A valine sits at the heart of this site on the SnoaL-like domain-containing protein from Nocardiaceae. It lies on a strand between two glycines, whose lack of side chains leaves the backbone open to a binder, here a nanobody.

Target sequence: MSEITHADVVYGVQTAIAMYTQALDTGRTDDIVATFGAEATSEIDGVGTFQGHDALQEVYAGMVPTAPQRHLVGNIVITSWTAGEAAATSDLVFLLRGENGWAVQLLGRYEDVLVRDGDAWLFRSRKLSLTM

Starting nanobody: EVQLQASGGGLVQPGGSLRLSCAASGITFSDYFVSWYRQAPGKQREVVATIFDDGKAFYQDSVEGRFTISRDMAKNTVYLQMNSLKPEDTAVYFCNALNLWLRGGRYWGQGTQVTVSS

Structure prediction before any mutation:
Amino acid sequence: MSEITHADVVYGVQTAIAMYTQALDTGRTDDIVATFGAEATSEIDGVGTFQGHDALQEVYAGMVPTAPQRHLVGNIVITSWTAGEAAATSDLVFLLRGENGWAVQLLGRYEDVLVRDGDAWLFRSRKLSLTM
Amino acid sequence: EVQLQASGGGLVQPGGSLRLSCAASGITFSDYFVSWYRQAPGKQREVVATIFDDGKAFYQDSVEGRFTISRDMAKNTVYLQMNSLKPEDTAVYFCNALNLWLRGGRYWGQGTQVTVSS
């Protein structure tokens, strides 16, 4: 198979989202930044908009977990795609472990654009909107 | 009950300065990301400056070098010092406290109008 299929795009997008999410929940800041292209933008509701790996490194270094947490991302919909670019939306449930167990801390939605770089898909833009 | 009280807006000439204040009760700002948003007529709200719970500050490109976000932990207050004001800075300014790590969620202050005109 020489051409990128829709299934290849779905797999690549889902992989990028999962890698970002697991890196965030384990405080692996370099791995978070690695899910972004070099000039990519992350827009984080309540925090700001940051472009480029240096800015992303700095902001995500301020978000290292201090307690057990999980970002669960689901309802991932590819809203448009080509062999080299995809747009996706998804829902976020953020859970934090407190003294009385796990609880939902935040709900949100991601709006993402990803670009293909070799065998990987990297965020060109990632926008988080919180629904409190 | 949590309350965020934003103040310090007003009318200034281009090149002038204002200092906005956001005082909190019911929460402790050291546990929160605190942001100043602004909303100009007909525009969406945008973040102009954020101070993290560890004290590190981040700025929108258009205000960096002119605006300074800071906090006074004894007064549980966050400030936005706005220097070299331009007509483009005209907006209603809001403070927002967001907790990503602890119970408490997200709180908004009332808006304070900043108008930059001659």
């Amino acid at each position: 198979m020489s051409e990128i299929t829709h299934a290849d795009v779905v797999y690549g997008v889902q992989t990028a989202i999962a890698m970002y999410t697991q890196a965030l929940d384990t405080g692996r800041t370099d791995d978070i930044v690695a899910t972004f292209g070099a000039e990519a933008t992350s827009e984080i509701d309540g925090v700001g908009t940051f472009q480029g790996h240096d800015a992303l490194q700095e902001v995500y270094a301020g978000m290292v977990p201090t307690a057990p947490q999980r970002h669960l991302v689901g309802n991932i919909v590819i809203t448009s795609w080509t062999a080299g670019e995809a747009a996706a939306t998804s829902d976020l449930v953020f859970l934090l472990r407190g003294e009385n167990g796990w609880a939902v801390q935040l709900l949100g939605r991601y709006e993402d654009v990803l670009v293909r770089d070799g065998d990987a898909w990297l965020f060109r833009s990632r926008k988080l909107s919180l629904t409190m | 009950e949590v309350q965020l009280q934003a103040s310090g807006g007003g009318l200034v000439q281009p090149g002038g300065s204002l200092r906005l204040s956001c005082a909190a009760s019911g929460i402790t700002f050291s546990d929160y990301f605190v942001s100043w948003y602004r909303q100009a007529p007909g525009k969406q709200r945008e973040v102009v400056a954020t101070i993290f719970d560890d004290g590190k500050a981040f700025y929108q490109d258009s205000v960096e070098g002119r605006f300074t976000i800071s906090r006074d932990m004894a007064k549980n207050t966050v400030y936005l010092q706005m220097n070299s004001l331009k007509p483009e800075d005209t907006a209603v300014y809001f403070c927002n406290a967001l907790n990503l790590w602890l119970r408490g969620g997200r709180y908004w202050g009332q808006g304070t109008q900043v108008t930059v005109s001659s």

Numbering runs sequentially along each chain rather than following an antibody scheme, and every swap is in the nanobody. All structures and binding outcomes here are computational estimates, and none has been measured.

At the start, the nanobody's Phe33, Thr50, Phe52 and its own Val47 surround that valine, target Val47. Its Ser35 and Tyr37 hydrogen-bond to the backbone of target Gly46. Its CDR2 loop reaches the helix carrying target Glu58 and Val59, while CDR3 lies toward target Leu130 and Met132.

## Candidate 1: position 58

Phe58Trp enlarges a CDR2 ring that rests against target Phe50, Glu58 and Val59. Predicted affinity decreases sharply, and no reliable binding arrangement emerges. The larger indole may fit poorly between the target's strand and helix.

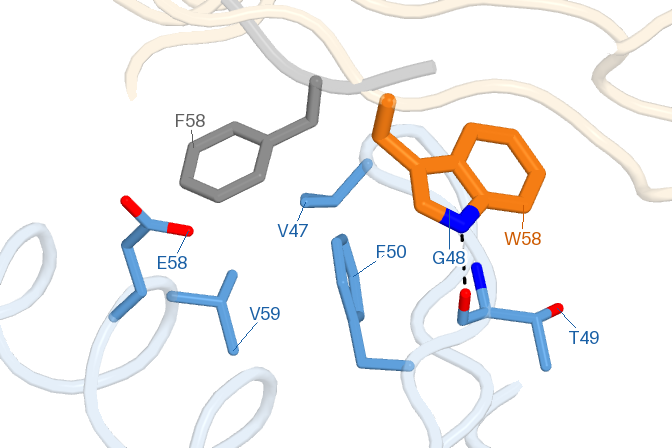
Phe58Trp near target Phe50, Glu58 and Val59, with the old side chain gray, the new one orange and target residues blue. The close-ups each come from a single predicted structure, whose polar contacts are dashed; the description keeps to bonds found in a majority of the models.

## Candidate 2: positions 33, 54 and 100

Phe33Tyr, Asp54Ser and Leu100Phe come together. In CDR1, Phe33 lies on target Val47 and Met63; Asp54 has no lasting contact; and Leu100 in CDR3 only grazes target Phe94 and Leu106.

The combination is predicted to be advantageous and becomes the best design so far. Tyr33 keeps the same partners and Ser54 stays free, while Phe100 settles against target Val47, Leu106 and Leu130. Neighboring Trp101 gains packing with target Phe94 and Leu96 and a hydrogen bond to target Gln69. Fuller hydrophobic burial is a plausible reason, though no swap can be credited alone.

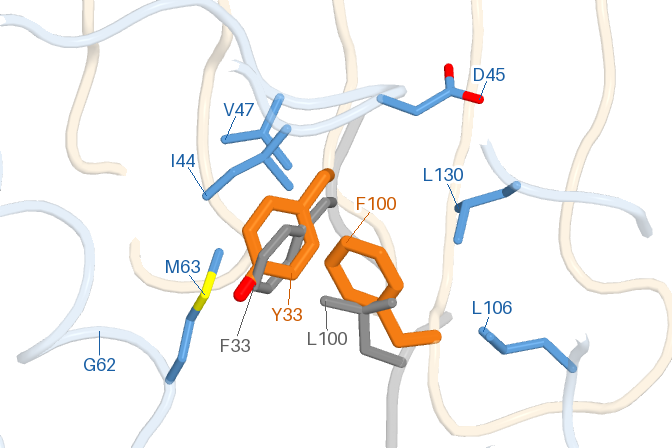
Leu100Phe and Phe33Tyr near target Val47, Met63, Leu106 and Leu130.

## Candidate 3: positions 50, 58 and 96

Thr50Asp alters a CDR2 residue that touches target Val47 and hydrogen-bonds to its backbone. Phe58Val removes the ring beside target Phe50, and Asn96Tyr enlarges a CDR3 residue that brushes target Gly46. The set is predicted to be severely damaging, leaving the complex uncertain. A buried charge, lost packing or crowding could each contribute.

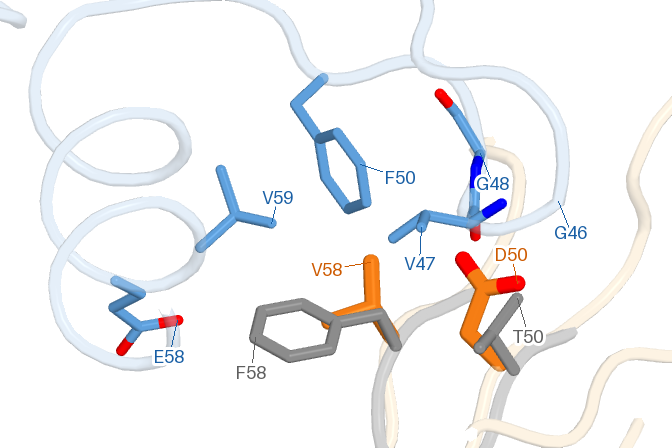
Phe58Val and Thr50Asp near target Val47, Phe50 and Val59.

## Candidate 4: positions 56, 58 and 98

Lys56Tyr replaces CDR2's salt bridge partner for target Glu58, Phe58Tyr adds a hydroxyl to the ring beside target Val59, and Leu98His changes a CDR3 contact with target Gly46 and Leu130. Predicted affinity decreases greatly, with no dependable model of the complex. Losing a charge pair while making hydrophobic contacts more polar may be the cause.

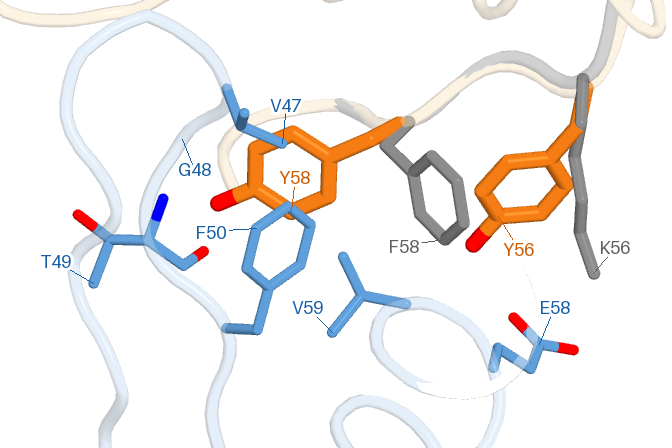
Phe58Tyr and Lys56Tyr near target Phe50, Glu58 and Val59.

## Candidate 5: positions 100 and 103

Phe100Leu restores leucine where the ring meets target Val47, Leu106 and Leu130. Arg103Leu replaces a CDR3 residue that hydrogen-bonds to the backbone of target Val104 and, through its own backbone, to target Gln105.

This pair is predicted to be highly damaging. Leu100 makes only glancing contacts, and Trp101 loses target Phe94. Leu103 packs against target Gln105 and keeps that backbone bond, but the bond to target Val104 disappears. Both swaps probably loosen CDR3's hold.

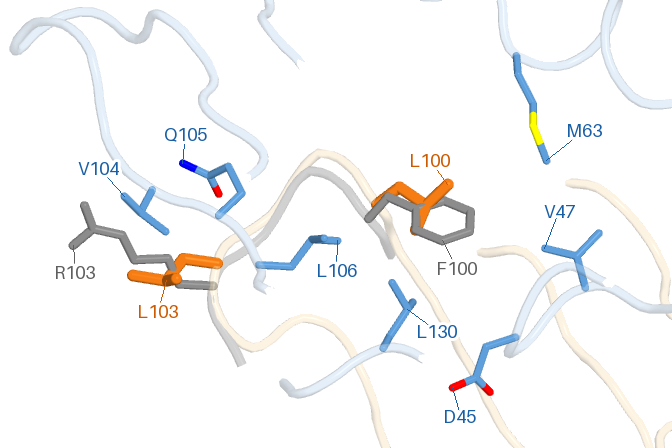
Phe100Leu and Arg103Leu near target Val47, Val104, Gln105 and Leu106.

## Candidate 6: positions 58 and 106

Phe58Ile puts a branched chain in place of the ring against target Phe50 and Val59. Arg106Ala shortens a CDR3 residue that forms a salt bridge with target Asp45 and leans on target Met132. Predicted affinity decreases steeply, and the nanobody cannot be placed with confidence, perhaps because separate anchors are weakened at once.

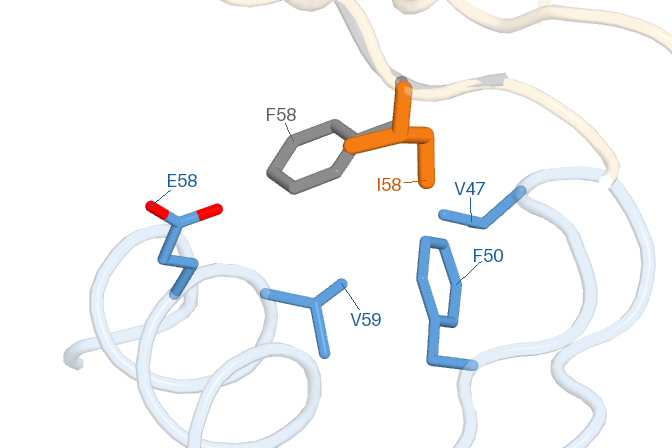
Phe58Ile near target Phe50, Glu58 and Val59.

## Candidate 7: positions 58, 100 and 102

Phe58Tyr and Phe100Val alter the rings that contact target Phe50 and Leu130, respectively. Leu102Val trims a CDR3 residue that skims target Gln105 and Met132. Together they are predicted to be strongly damaging.

Tyr58 keeps its packing and adds a hydrogen bond to the backbone of target Glu58, and Val102 still skims the surface. Val100, however, reaches only target Leu106. Tyr33 loses target Met63, and Trp101 loses target Gln69 and Phe94. The contacts suggest that valine underfills the space at 100, a cost the added bond does not repay.

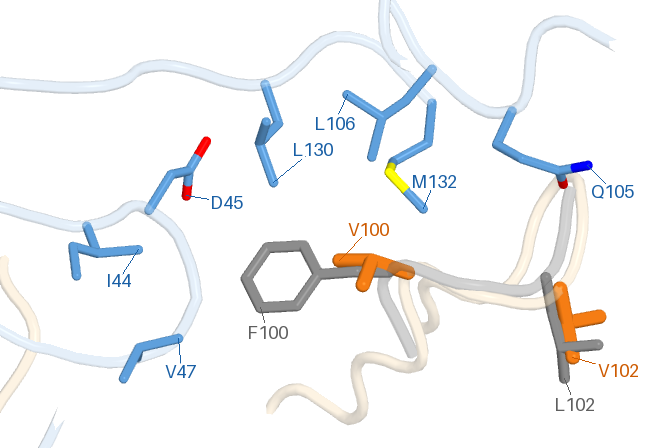
Phe100Val and Leu102Val near target Val47, Leu106, Leu130 and Met132.

## Candidate 8: positions 50 and 100

Thr50Ile removes the hydroxyl at the backbone of target Val47, and Phe100Ile removes the ring spanning target Val47, Leu106 and Leu130. A large decrease in predicted affinity follows, without a credible pose. Isoleucine is hydrophobic, but it probably replaces neither the hydrogen bond nor the ring's reach.

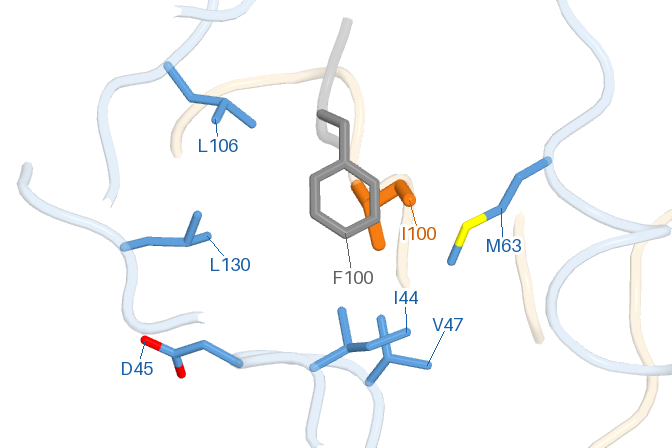
Phe100Ile near target Val47, Leu106 and Leu130.

## Candidate 9: positions 29 and 98

Phe29Leu changes a CDR1 residue with no stable target contact, and Leu98Ile reshapes the side chain on target Gly46 and Leu130. Predicted affinity increases, making this the best design so far. Leu29 remains clear of the target, while Ile98 keeps target Gly46 and trades target Leu130 for Met132. Branching nearer the backbone may suit this spot, although an indirect effect from Leu29 is also possible.

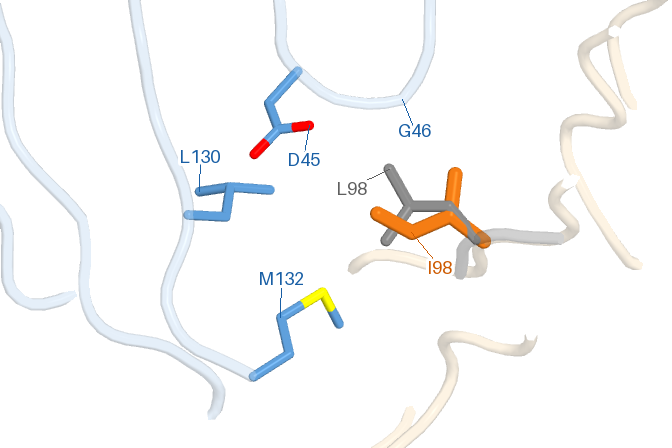
Leu98Ile near target Gly46, Leu130 and Met132.

## Candidate 10: positions 33 and 58

Tyr33His changes a ring that now touches target Val47 and hydrogen-bonds to the backbone of target Gly62. Phe58Leu replaces the ring on target Phe50, Glu58 and Val59. The result is predicted to be very damaging, and the binding mode is unresolved. Both replacements are smaller and may leave gaps.

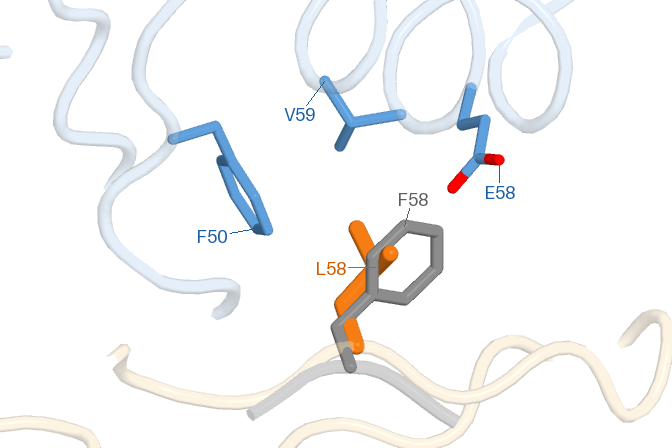
Phe58Leu near target Phe50, Glu58 and Val59.

## Candidate 11: positions 52 and 58

Phe52Leu shrinks a CDR2 residue lying on target Val47, Val59 and Gly62, while Phe58Trp enlarges the ring on target Phe50, Glu58 and Val59. Predicted affinity decreases.

Leu52 makes only light contact. Trp58 leaves the helix for target Gly48, Thr49 and Phe50, hydrogen-bonding to the backbone of target Thr49. Phe100 gains contacts, but the nanobody's Val47 loses target Val47 and Gly48, and Tyr33 loses its bond to target Gly62. Tryptophan seems to be accommodated only by shifting the interface.

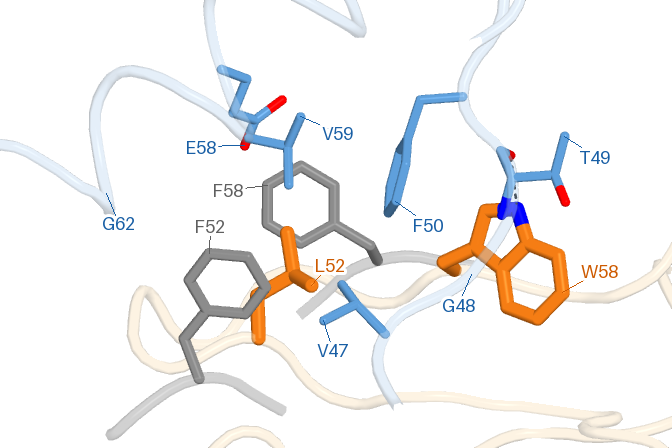
Phe58Trp and Phe52Leu near target Gly48, Thr49, Phe50 and Val59.

## Candidate 12: position 106

Arg106Gly removes the side chain that pairs with target Asp45 and rests on target Met132. On its own, this swap is predicted to be severely damaging, and no trustworthy pose remains. Glycine offers neither charge nor packing, and it may also make the loop more flexible.

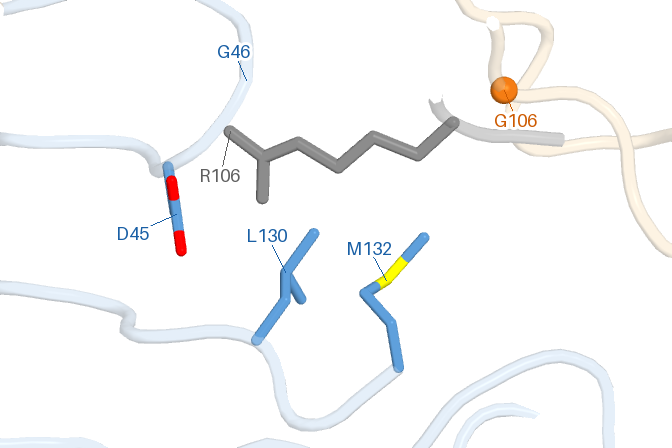
Arg106Gly near target Asp45 and Met132.

## Candidate 13: positions 50, 100 and 102

Thr50Arg puts a long, charged chain at the hydrogen bond to target Val47. Phe100Leu shrinks the ring on target Leu106 and Leu130, and Leu102Val trims a faint contact with target Gln105 and Met132. Predicted affinity decreases drastically, and the nanobody's placement is uncertain. Arginine may crowd the strand, compounding the loss of the ring.

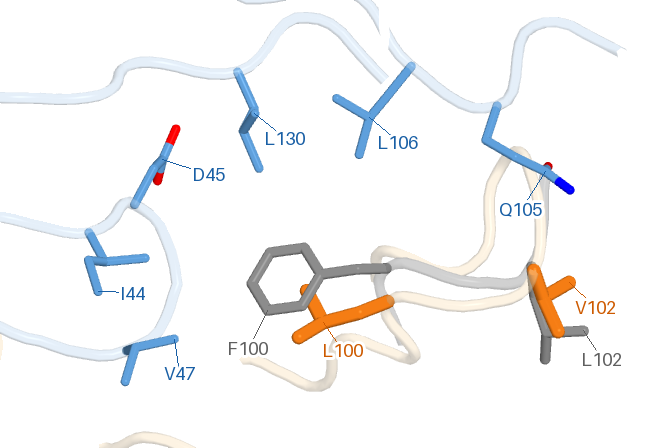
Phe100Leu and Leu102Val near target Val47, Gln105, Leu106 and Leu130.

## Candidate 14: positions 98 and 105

Ile98Gln makes the contact with target Gly46 and Met132 polar. Gly105Val adds a side chain where CDR3 just brushes target Met132. The pair is predicted to be highly damaging, with no convincing complex. Glutamine may suit this nonpolar spot poorly, or valine may block a loop shape that glycine allows.

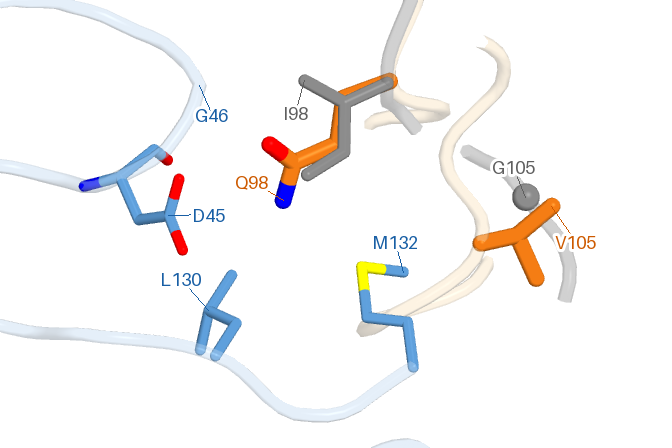
Ile98Gln and Gly105Val near target Gly46, Leu130 and Met132.

## Candidate 15: position 52

Phe52Asn replaces the ring on target Val47, Val59 and Gly62 with a small amide. The swap is predicted to be advantageous and gives the best design so far. Asn52 only grazes target Gly62, so the contacts do not explain the gain. The ring is evidently dispensable in the model.

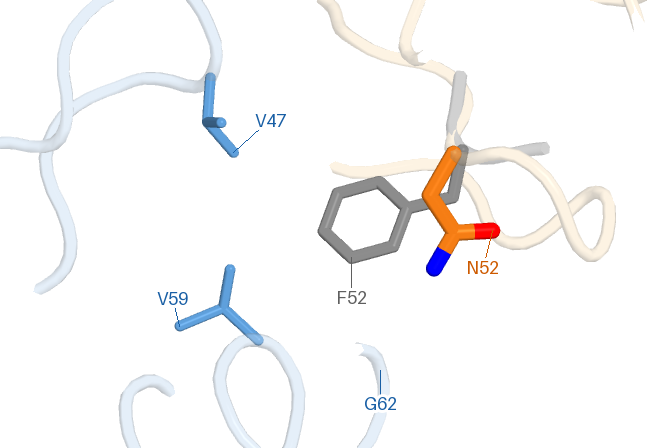
Phe52Asn near target Val47, Val59 and Gly62.

## Candidate 16: position 106

Arg106Tyr puts an uncharged ring in place of the residue contacting target Asp45 and Met132. Predicted affinity decreases.

Tyr106 packs against target Leu106 and Met132, but the salt bridge is gone. Elsewhere, Tyr37, Gln44 and Lys56 gain polar contacts with target Asp45, Lys127 and Glu58, respectively, while Tyr33, Ile98 and Phe100 each lose some packing. Considered alongside the glycine swap, this suggests that bulk helps here but does not substitute for the charge.

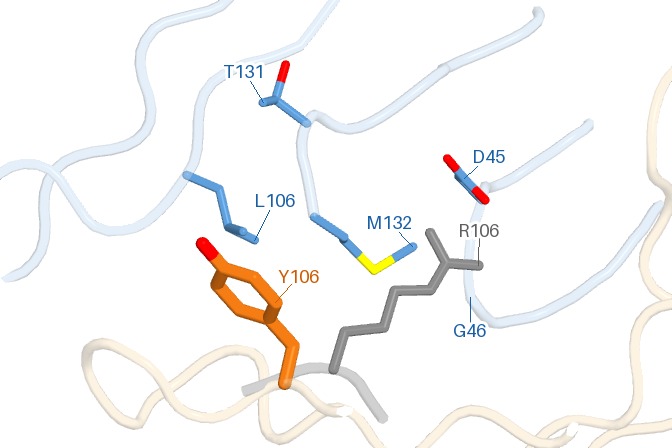
Arg106Tyr near target Asp45, Leu106 and Met132.

## Candidate 17: positions 33, 50 and 100

Tyr33Asp brings charge to a position touching target Val47, Gly62 and Met63. Thr50Pro removes the hydroxyl at the backbone of target Val47, and Phe100Trp enlarges the ring on target Val47, Leu106 and Leu130. A steep decrease in predicted affinity results, and no reliable pose is found. Buried charge, a distorted nanobody strand and crowding are all possible causes.

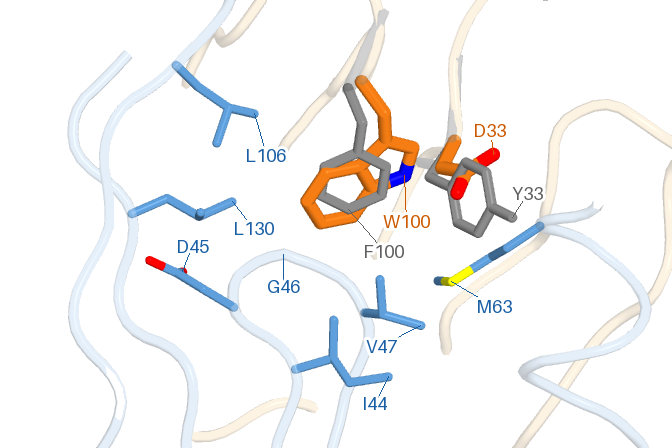
Phe100Trp and Tyr33Asp near target Val47, Met63, Leu106 and Leu130.

## What the target asks of a binder

Candidate 15 is the best overall, carrying Phe29Leu, Phe33Tyr, Phe52Asn, Asp54Ser, Leu98Ile and Leu100Phe. Its interface is modelled with confidence, and its predicted affinity is far higher than at the start.

Final nanobody: EVQLQASGGGLVQPGGSLRLSCAASGITLSDYYVSWYRQAPGKQREVVATINDSGKAFYQDSVEGRFTISRDMAKNTVYLQMNSLKPEDTAVYFCNAINFWLRGGRYWGQGTQVTVSS

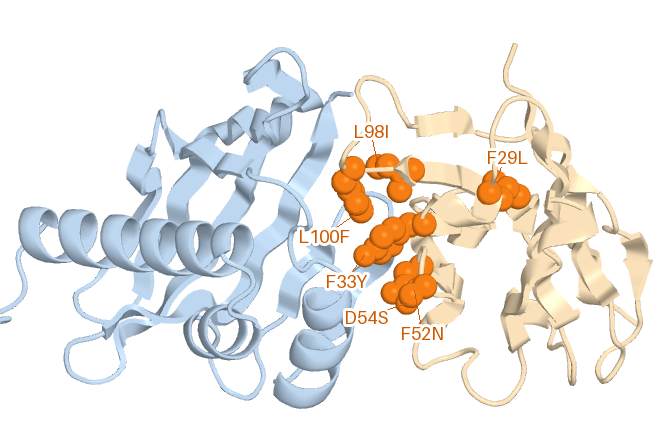
The final complex, with the target pale blue, the nanobody pale orange and the side chains that differ from the start as orange spheres.

The predictions favor hydrophobic cover around target Val47, supplied by Tyr33, Phe100 and the nanobody's Val47, with the hydroxyls of Ser35, Tyr37 and Thr50 bonding to the backbone of target Gly46 and Val47. On one side, they favor phenylalanine at 58 against target Phe50, Glu58 and Val59. On the other, they favor Ile98 on target Gly46 and Met132, Trp101 on target Phe94 and Leu96, Arg103 at target Val104 and Gln105, and Arg106 paired with target Asp45. Position 52 does better with a small asparagine than with its original ring.

The predictions argue against removing the charge at 106 or putting tryptophan at 58. They also discourage replacing Thr50, shrinking the rings at 33, 58 and 100, or making 98 polar, though those swaps were only tried alongside others.